# Mutating a minibinder against an ABM domain-containing protein

The target is an ABM domain-containing protein.

Target sequence: MTATNASSGPGFAVLYRWRLHSGSESAFIEAWSKVSGLLRSERGSLGSRLHRGADGLWYSYAQWPSAEARDVAFALGSVDPVASAQMAKAVSERFPEIVLDPVADFMLPMGADGS

Starting binder sequence: SEELTEEEREELEEELEEILEEILEEIIEELEEKGELENTLIEVSVLLEDENGRYYFLGLGYFDGDGDAYYVSRNILGIEPIKIYIIVHIYKVN

This is the structural model for those sequences.
């Protein structure tokens, strides 16, 4: 059972996808960073990373202890409504989330001084 | 059954969108009557509960007085909800 071998990692992983309005990239990054930081500190998120894809889309990979933990966290409302609205305002097109089942992890760990 | 067909999923999503639009229209009209729509953010969320008491978050809609917002949606394939909760948060923004 691969879930047992991945038990040290997240139970739920998801990929969010967006197209942004031209020129809104810095505002999106700033707002996304505020929301994502608060999700991690206050709502049980295990972290996320934001990427600009070569296809022109933007991708956020996010990890949670479980799908239910993420769903309950979002149902509590925005951690920063102003930042959430700024993210939304930057987006010209949204796409369905892609749920990912963690199977194996060979990423290099970021050190304690990850800085 | 446990799984929705693609057709059933599309029908459910359309019904939810219609319900959300009606609720949002009522909220916007009330805020307009009070002169409160400017500087207001409306967040609308959908939470589904299945027969086992498990919860699923479907999406969010955001609206403000300065511009349009959008819904963030989730694929609901494989869920048979017995209850649907629509959660509305209304915030004043500076």
């Amino acid at each position: 059972m691969t879930a047992t071998n991945a038990s040290s990692g997240p139970g739920f992983a998801v990929l969010y996808r967006w197209r942004l309005h031209s020129g809104s990239e810095s505002a999106f990054i700033e707002a996304w960073s505020k929301v994502s930081g608060l999700l991690r500190s206050e709502r049980g998120s295990l972290g996320s990373r934001l990427h600009r894809g070569a296809d022109g889309l933007w991708y956020s990979y996010a990890q949670w202890p479980s799908a239910e933990a993420r769903d309950v966290a979002f149902a509590l409302g925005s951690v920063d409504p102003v930042a959430s609205a700024q993210m939304a305002k930057a987006v010209s097109e949204r796409f369905p989330e892609i749920v990912l089942d963690p199977v194996a992890d060979f990423m290099l760990p970021m050190g304690a001084d990850g800085s | 059954s446990e799984e929705l067909t693609e057709e059933e999923r599309e029908e459910l999503e359309e019904e939810l969108e219609e319900i959300l639009e009606e609720i949002l229209e009522e909220i916007i009209e009330e805020l307009e009557e009070k002169g409160e729509l400017e500087n207001t953010l409306i967040e609308v969320s959908v939470l589904l509960e299945d027969e086992n008491g498990r919860y699923y978050f479907l999406g969010l809609g955001y609206f403000d007085g300065d511009g349009d917002a959008y819904y963030v949606s989730r694929n609901i394939l494989g869920i048979e909800p017995i209850k649907i909760y629509i959660i509305v948060h209304i915030y004043k923004v500076n």

All structures and binding outcomes here are computed predictions, not laboratory measurements.

## 1. Y62N+V93M

Q: Binder Tyr62, on strand 2, rests against target Ser84, and binder Val93, in a loop, meets target Val82. Is Y62N+V93M enhancing, neutral or detrimental for affinity?

A: Detrimental, by prediction, so the starting sequence remains the working design. No reliable bound arrangement emerges. Either mutation could disturb the packing against this target helix.

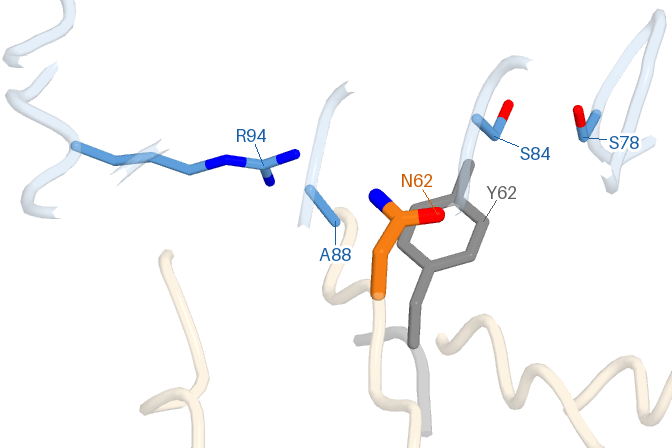
Y62N near target Ser78, Ser84, Ala88 and Arg94, with the old side chain gray, the new one orange and target residues blue. Each close-up shows one of several predicted models, with close polar atoms joined by dashes; the text counts only contacts that most of the models share.

## 2. F57D

Q: Binder Phe57, on strand 2, lies against target Asp71, Phe74 and Ala75, with a backbone hydrogen bond to Asp71. Predict how F57D affects complex formation.

A: Complex formation is predicted to be disfavoured, and the binder's placement becomes uncertain. Aspartate probably sacrifices nonpolar packing while bringing a like charge near target Asp71.

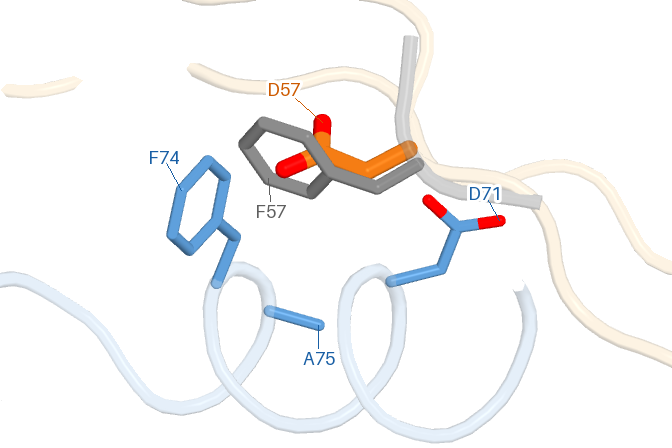
F57D overlaid on the earlier pose, with target Asp71, Phe74 and Ala75.

## 3. Y91Q

Q: Binder Tyr91, on strand 4, leans on target Pro81. Evaluate the effect of Y91Q on affinity.

A: Predicted affinity decreases, with no dependable pose. Aromatic rings stack well on proline, and a flexible, polar glutamine is probably a poor substitute.

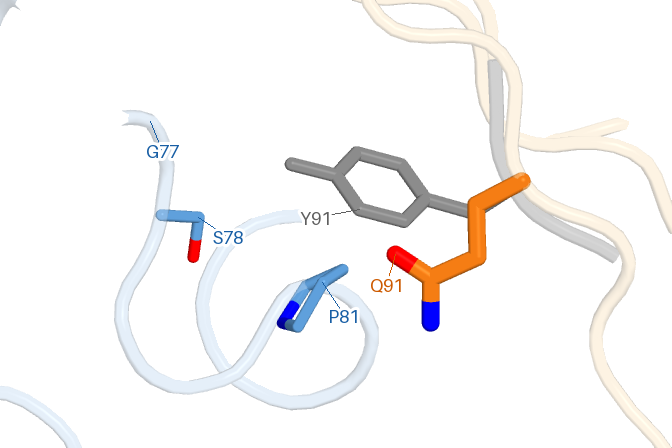
Y91Q overlaid on the earlier pose, with target Gly77, Ser78 and Pro81.

## 4. R54A+Y91H

Q: Binder Arg54, on strand 2, grazes target Ala67 and Glu68, while binder Tyr91 meets target Pro81. Sort R54A+Y91H: stronger binder, weaker binder or no change?

A: A weaker binder is predicted, without a settled placement. Histidine's smaller, more polar ring may not replace tyrosine, though losing the arginine could also matter.

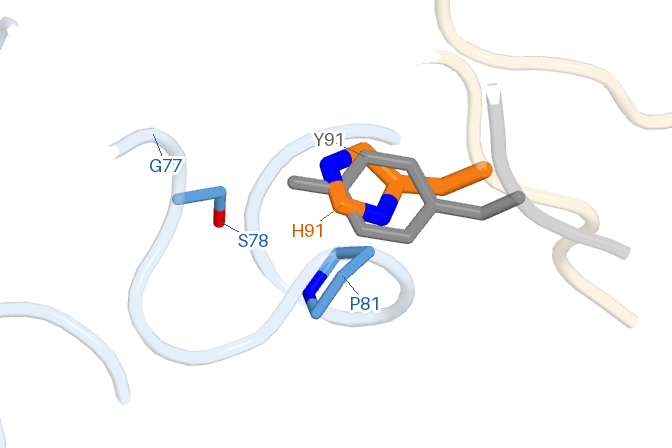
Y91H beside target Gly77, Ser78 and Pro81.

## 5. F57V+Y70F

Q: Binder Phe57 covers target Asp71, Phe74 and Ala75. Binder Tyr70, on strand 3, touches target Ala88 and Arg94. Classify the effect of F57V+Y70F on affinity.

A: Neutral as modelled, and neither mutation is kept. Binder Val57 retains target Phe74 and Ala75, binder Phe70 retains target Arg94, and binder Tyr62 gains target Ser78. Valine seems to preserve enough nonpolar contact here.

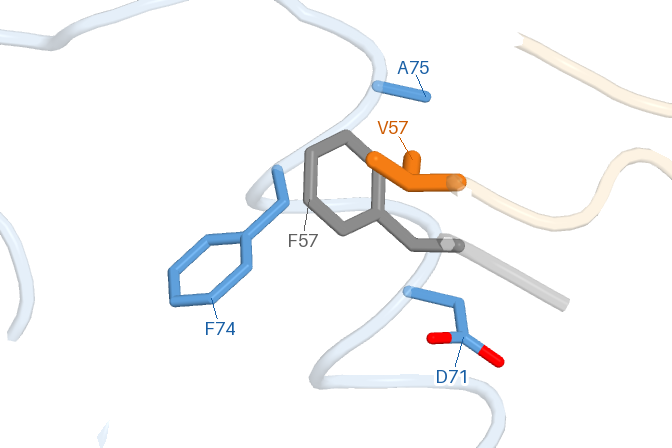
F57V beside target Asp71, Phe74 and Ala75.

## 6. Y56S

Q: Binder Tyr56, on strand 2, only brushes target Asp71. Predict how Y56S affects complex formation.

A: Complex formation is predicted to be strongly favoured, and Y56S enters the working design. Serine also only brushes target Asp71, but the pose shifts. Binder Tyr55, Phe63 and Ser73 gain contact with target Glu68, Ala85 and Phe74, respectively. Binder Leu41 leaves target Ala85, and binder Glu43 loosens from target Gly77 and Ser78. Removing the bulky ring probably helps indirectly, by letting the sheet settle differently.

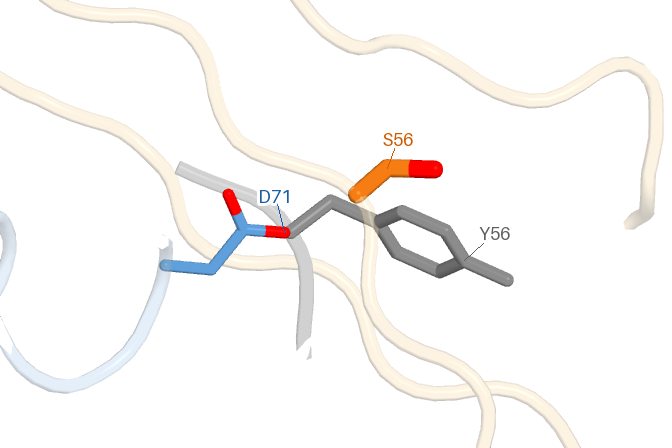
Y56S beside target Asp71.

## 7. Y70F

Q: Binder Tyr70 now just grazes target Arg94. Evaluate the effect of Y70F on affinity.

A: No discernible effect is predicted, so tyrosine stays. Phenylalanine sits against target Ala88 and Arg94, and the hydroxyl appears dispensable in this setting.

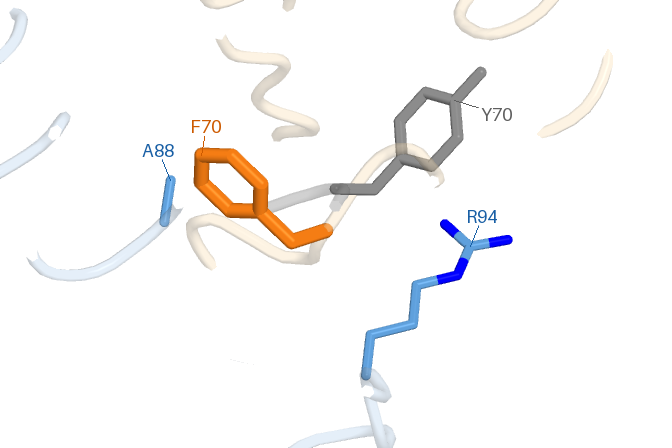
Y70F beside target Ala88 and Arg94.

## 8. Y70E

Q: Binder Tyr70 still makes only glancing contact with target Arg94. Does Y70E give a stronger binder, a weaker binder or no change?

A: A weaker binder, by prediction. Glutamate scarcely reaches target Arg94 and forms no salt bridge, although binder Asn75 gains a hydrogen bond to target Asp71. An unpaired charge may suit this spot less well than a ring.

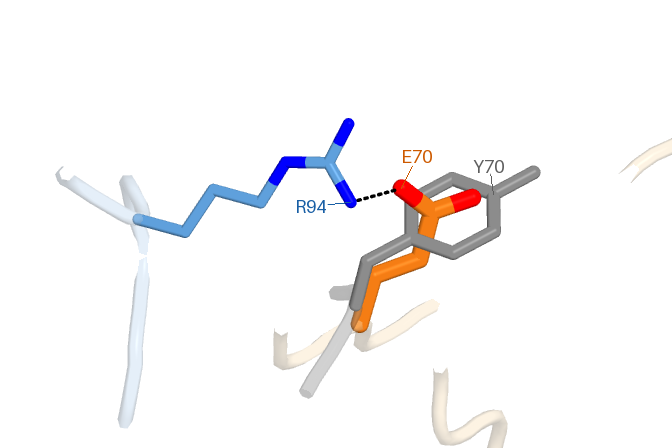
Y70E beside target Arg94.

## 9. F57G+D68N

Q: Binder Phe57 contacts target Asp71, Phe74 and Ala75, while binder Asp68, in a loop, has no lasting target partner. Is F57G+D68N enhancing, neutral or detrimental?

A: Strongly detrimental to predicted affinity. Glycine makes only a backbone hydrogen bond to target Asp71. Some contacts form elsewhere, but binder Ser73 and Ile87 lose target Glu97 and Ala75, respectively. The missing nonpolar side chain is a plausible cause, though D68N cannot be excluded.

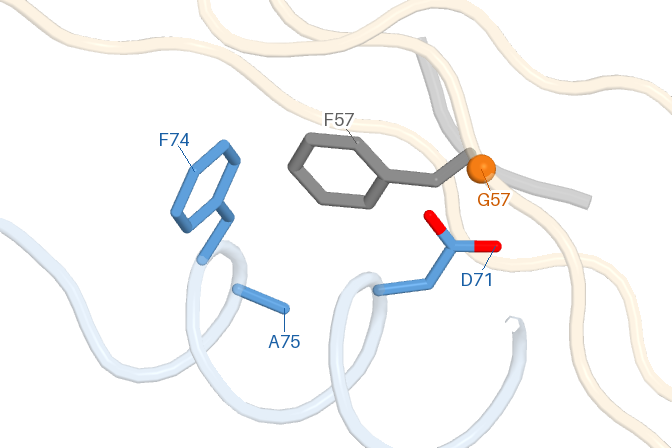
F57G beside target Asp71, Phe74 and Ala75.

## 10. S73K+H89L

Q: Binder Ser73, on strand 3, touches target Phe74 and hydrogen-bonds to Glu97. Binder His89, on strand 4, lies against target Leu76 and Gly77, hydrogen-bonding to the Leu76 backbone. Predict how S73K+H89L affects complex formation.

A: Complex formation is predicted to be strongly disfavoured, with no trustworthy pose. Lysine may be too long despite its complementary charge, or leucine may fit less well than a flat ring.

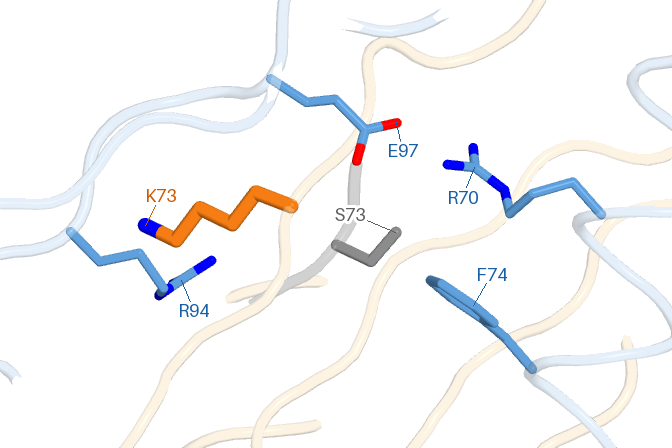
S73K overlaid on the earlier pose, with target Arg70, Phe74, Arg94 and Glu97.

## 11. R74W

Q: Binder Arg74, on strand 3, rests on target Pro96. Evaluate the effect of R74W on affinity.

A: Predicted affinity decreases sharply. Tryptophan still meets target Pro96, while binder His89 loses its packing against target Leu76. These small changes do not explain so large a drop, though positive charge near target Glu97 may matter.

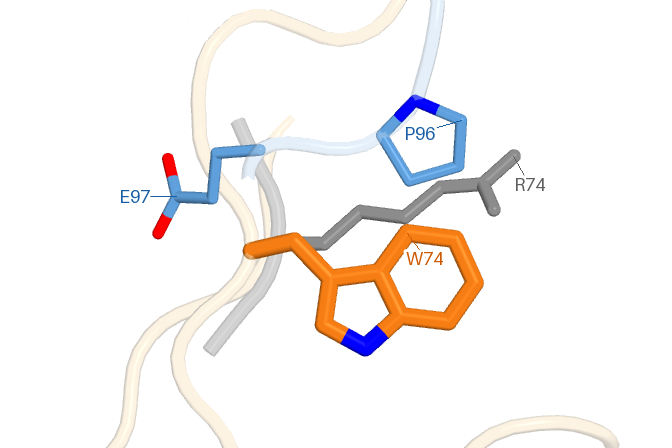
R74W beside target Pro96 and Glu97.

## 12. E43D+S56D

Q: Binder Glu43, on strand 1, skims target Gly77 and Ser78, and binder Ser56 lightly touches target Asp71. Sort E43D+S56D: stronger binder, weaker binder or no change?

A: A much weaker binder is predicted, and its position is unresolved. The shorter acid at 43 may not reach the target loop, and the new acid at 56 may repel target Asp71. Their effects cannot be separated.

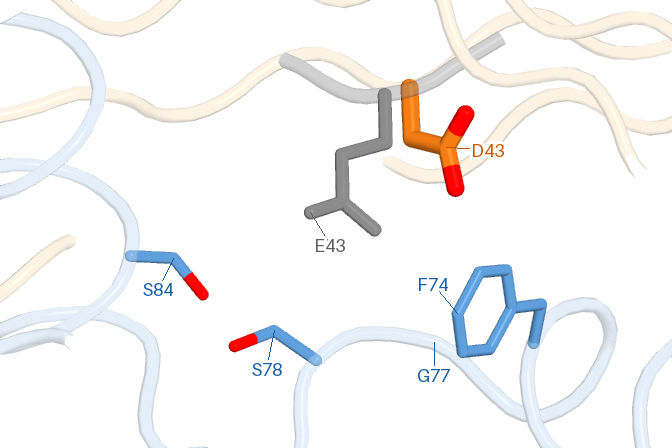
E43D overlaid on the earlier pose, with target Phe74, Gly77, Ser78 and Ser84.

## 13. Y91M

Q: Binder Tyr91 now lies against target Ser78 and Pro81 and hydrogen-bonds to the Ser78 backbone. Classify the effect of Y91M on affinity.

A: Strongly detrimental as computed, with no convincing complex. Methionine is hydrophobic but lacks both ring and hydroxyl. Together with the glutamine and histidine variants, this suggests a specific preference for tyrosine.

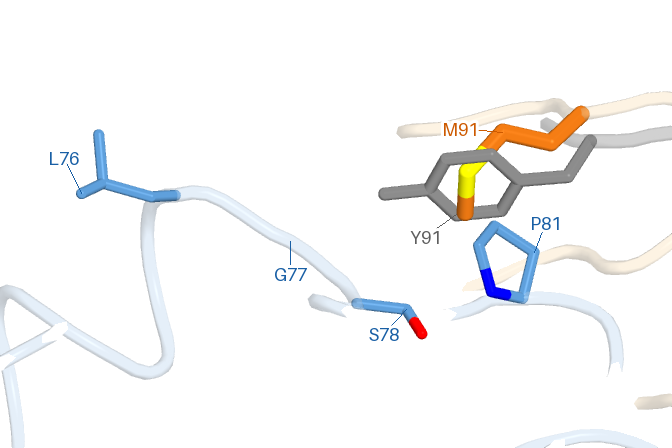
Y91M overlaid on the earlier pose, with target Leu76, Gly77, Ser78 and Pro81.

## 14. V72I+H89F

Q: Binder Val72, on strand 3, makes a backbone hydrogen bond to target Arg94. Binder His89 touches target Leu76 and Gly77 and hydrogen-bonds to the Leu76 backbone. Predict how V72I+H89F affects complex formation.

A: Complex formation is predicted to be favoured, and both mutations join the working design. Isoleucine reaches target Phe74, while phenylalanine covers target Leu76 and Gly77 without the hydrogen bond. Binder Leu47 gains target Ala75, and binder Asn75 hydrogen-bonds to target Asp71. Better nonpolar packing is a likely reason, but neither mutation can be credited alone.

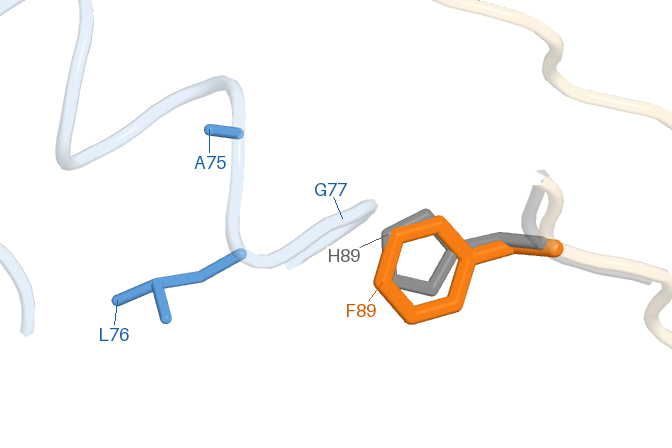
H89F beside target Ala75, Leu76 and Gly77.

## 15. G59F

Q: Binder Gly59, on strand 2, has no persistent contact with the target. Evaluate the effect of G59F on affinity.

A: Predicted affinity falls steeply. The ring finds no steady partner, and the pose shifts. Despite new contacts elsewhere, binder Leu47, Tyr55 and Phe63 lose target Ala75, Val72 and Ala85, respectively. Added bulk probably disturbs the seating of the sheet.

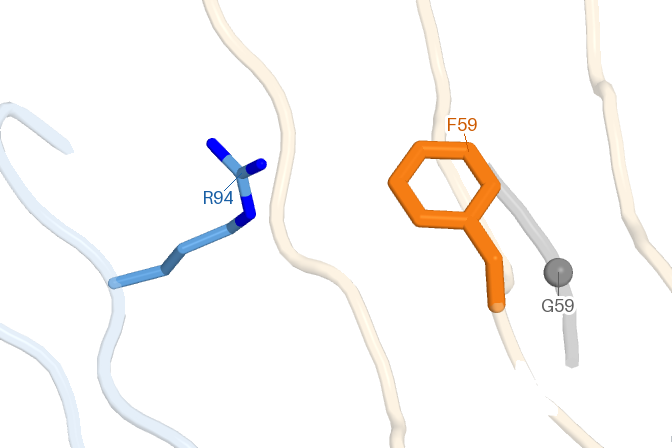
G59F with target Arg94.

## 16. G59F+F89H

Q: Binder Gly59 lacks a steady target partner, and binder Phe89 covers target Leu76 and Gly77. Sort G59F+F89H: stronger binder, weaker binder or no change?

A: A weaker binder is expected. Binder Phe59 now reaches target Phe74, and histidine retains target Leu76 and Gly77. Other contacts form, but binder Leu47 and Ile87 lose target Ala75, and binder Tyr55 loses target Val72. The drop is smaller than with G59F alone, so histidine may help accommodate the added ring.

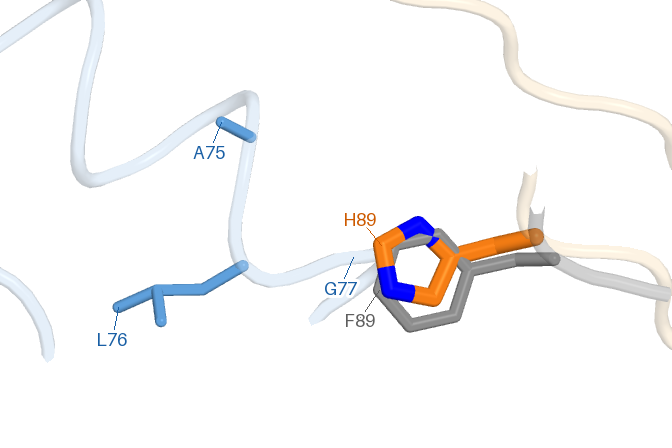
F89H beside target Ala75, Leu76 and Gly77.

## 17. E43N

Q: Binder Glu43 now hydrogen-bonds to the backbone of target Ser78. Is E43N enhancing, neutral or detrimental?

A: Strongly detrimental to predicted affinity, leaving no well-defined pose. Asparagine is shorter and uncharged. Since the variant carrying aspartate also fares badly, glutamate's reach may be what matters.

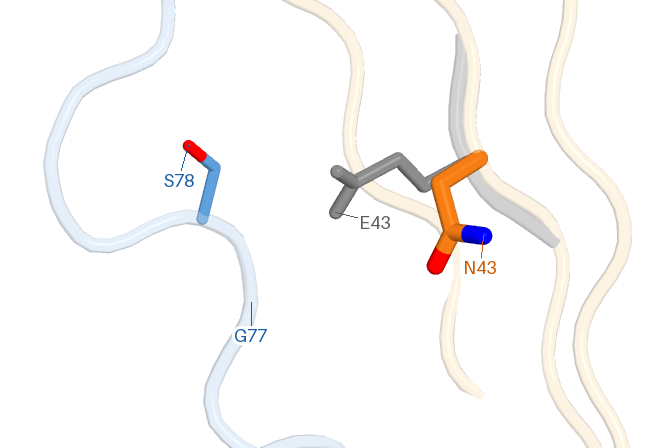
E43N overlaid on the earlier pose, with target Gly77 and Ser78.

## 18. F63Y

Q: Binder Phe63, on strand 2, sits against target Ala85. Predict how F63Y affects complex formation.

A: It is predicted to leave complex formation essentially unaffected, and phenylalanine stays. Tyrosine keeps the contact with target Ala85, and its hydroxyl apparently adds little.

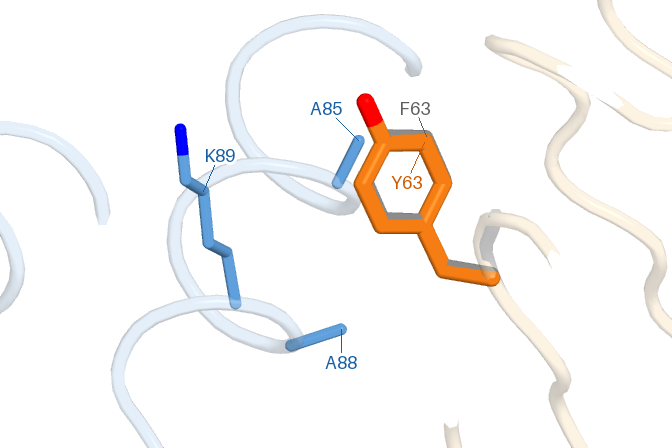
F63Y beside target Ala85, Ala88 and Lys89.

## 19. F63Y+Y70F

Q: Binder Phe63 meets target Ala85, and binder Tyr70 lies against target Ala88 and Arg94. Evaluate the effect of F63Y+Y70F on affinity.

A: Predicted affinity decreases. Binder Tyr63 touches target Ala85 and Lys89, while binder Phe70 keeps target Ala88 but loses Arg94, which may explain the drop. Each mutation is neutral alone, but variant 7 tests Y70F on an earlier working design, so either the pairing or the changed background could be responsible.

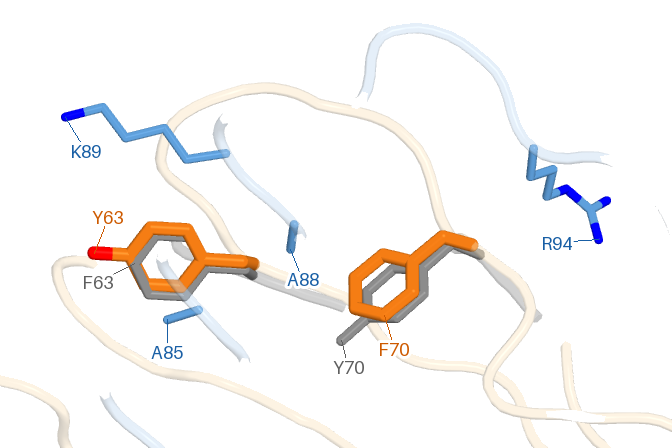
F63Y+Y70F beside target Ala85, Ala88, Lys89 and Arg94.

## What this target wants from a binder

The best design is variant 14, carrying Y56S+V72I+H89F. It is predicted to bind far better than the start, with a confidently modelled interface.

Final binder sequence: SEELTEEEREELEEELEEILEEILEEIIEELEEKGELENTLIEVSVLLEDENGRYSFLGLGYFDGDGDAYYISRNILGIEPIKIYIIVFIYKVN

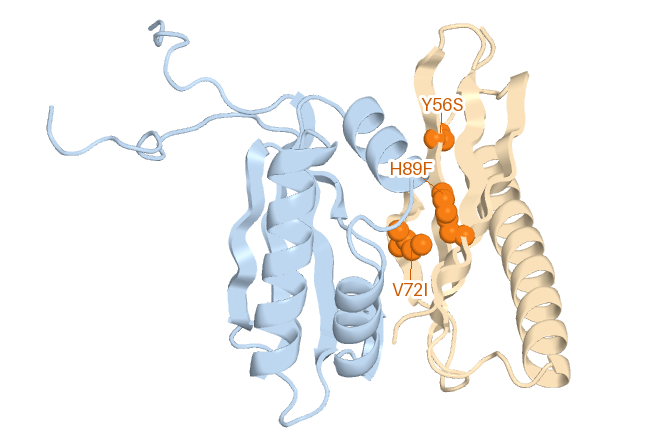
The final complex, with the target pale blue, the binder pale orange and side chains that differ from the start as orange spheres.

The predictions favour a binder sheet that lays nonpolar side chains over the target from Phe74 to Gly77. Binder Leu47, Phe57, Ile72, Ile87 and Phe89 provide that cover, though valine at 57 is tolerated in one paired variant and histidine also serves at 89. Binder Leu41, Phe63 and Val93 extend it along the target helix from Pro81 to Ala85, while binder Tyr55 and Tyr70 add rings against target Val72 and Ala88, respectively.

The favoured polar contacts are more specific. Binder Glu43 and Tyr91 hydrogen-bond to the backbone of target Ser78, and every variant replacing either fares worse. Binder Ser73 bonds to target Arg70 and Glu97, binder Arg74 makes a backbone bond to target Glu97, and binder Asn75 bonds to target Asp71.

Binder positions with little direct contact matter too, and the predictions favour keeping them small, with serine at 56 and glycine at 59. They argue against large rings at those positions or at 74, acids at 57 or 70, shorter side chains at 43, and giving up the tyrosine at 91.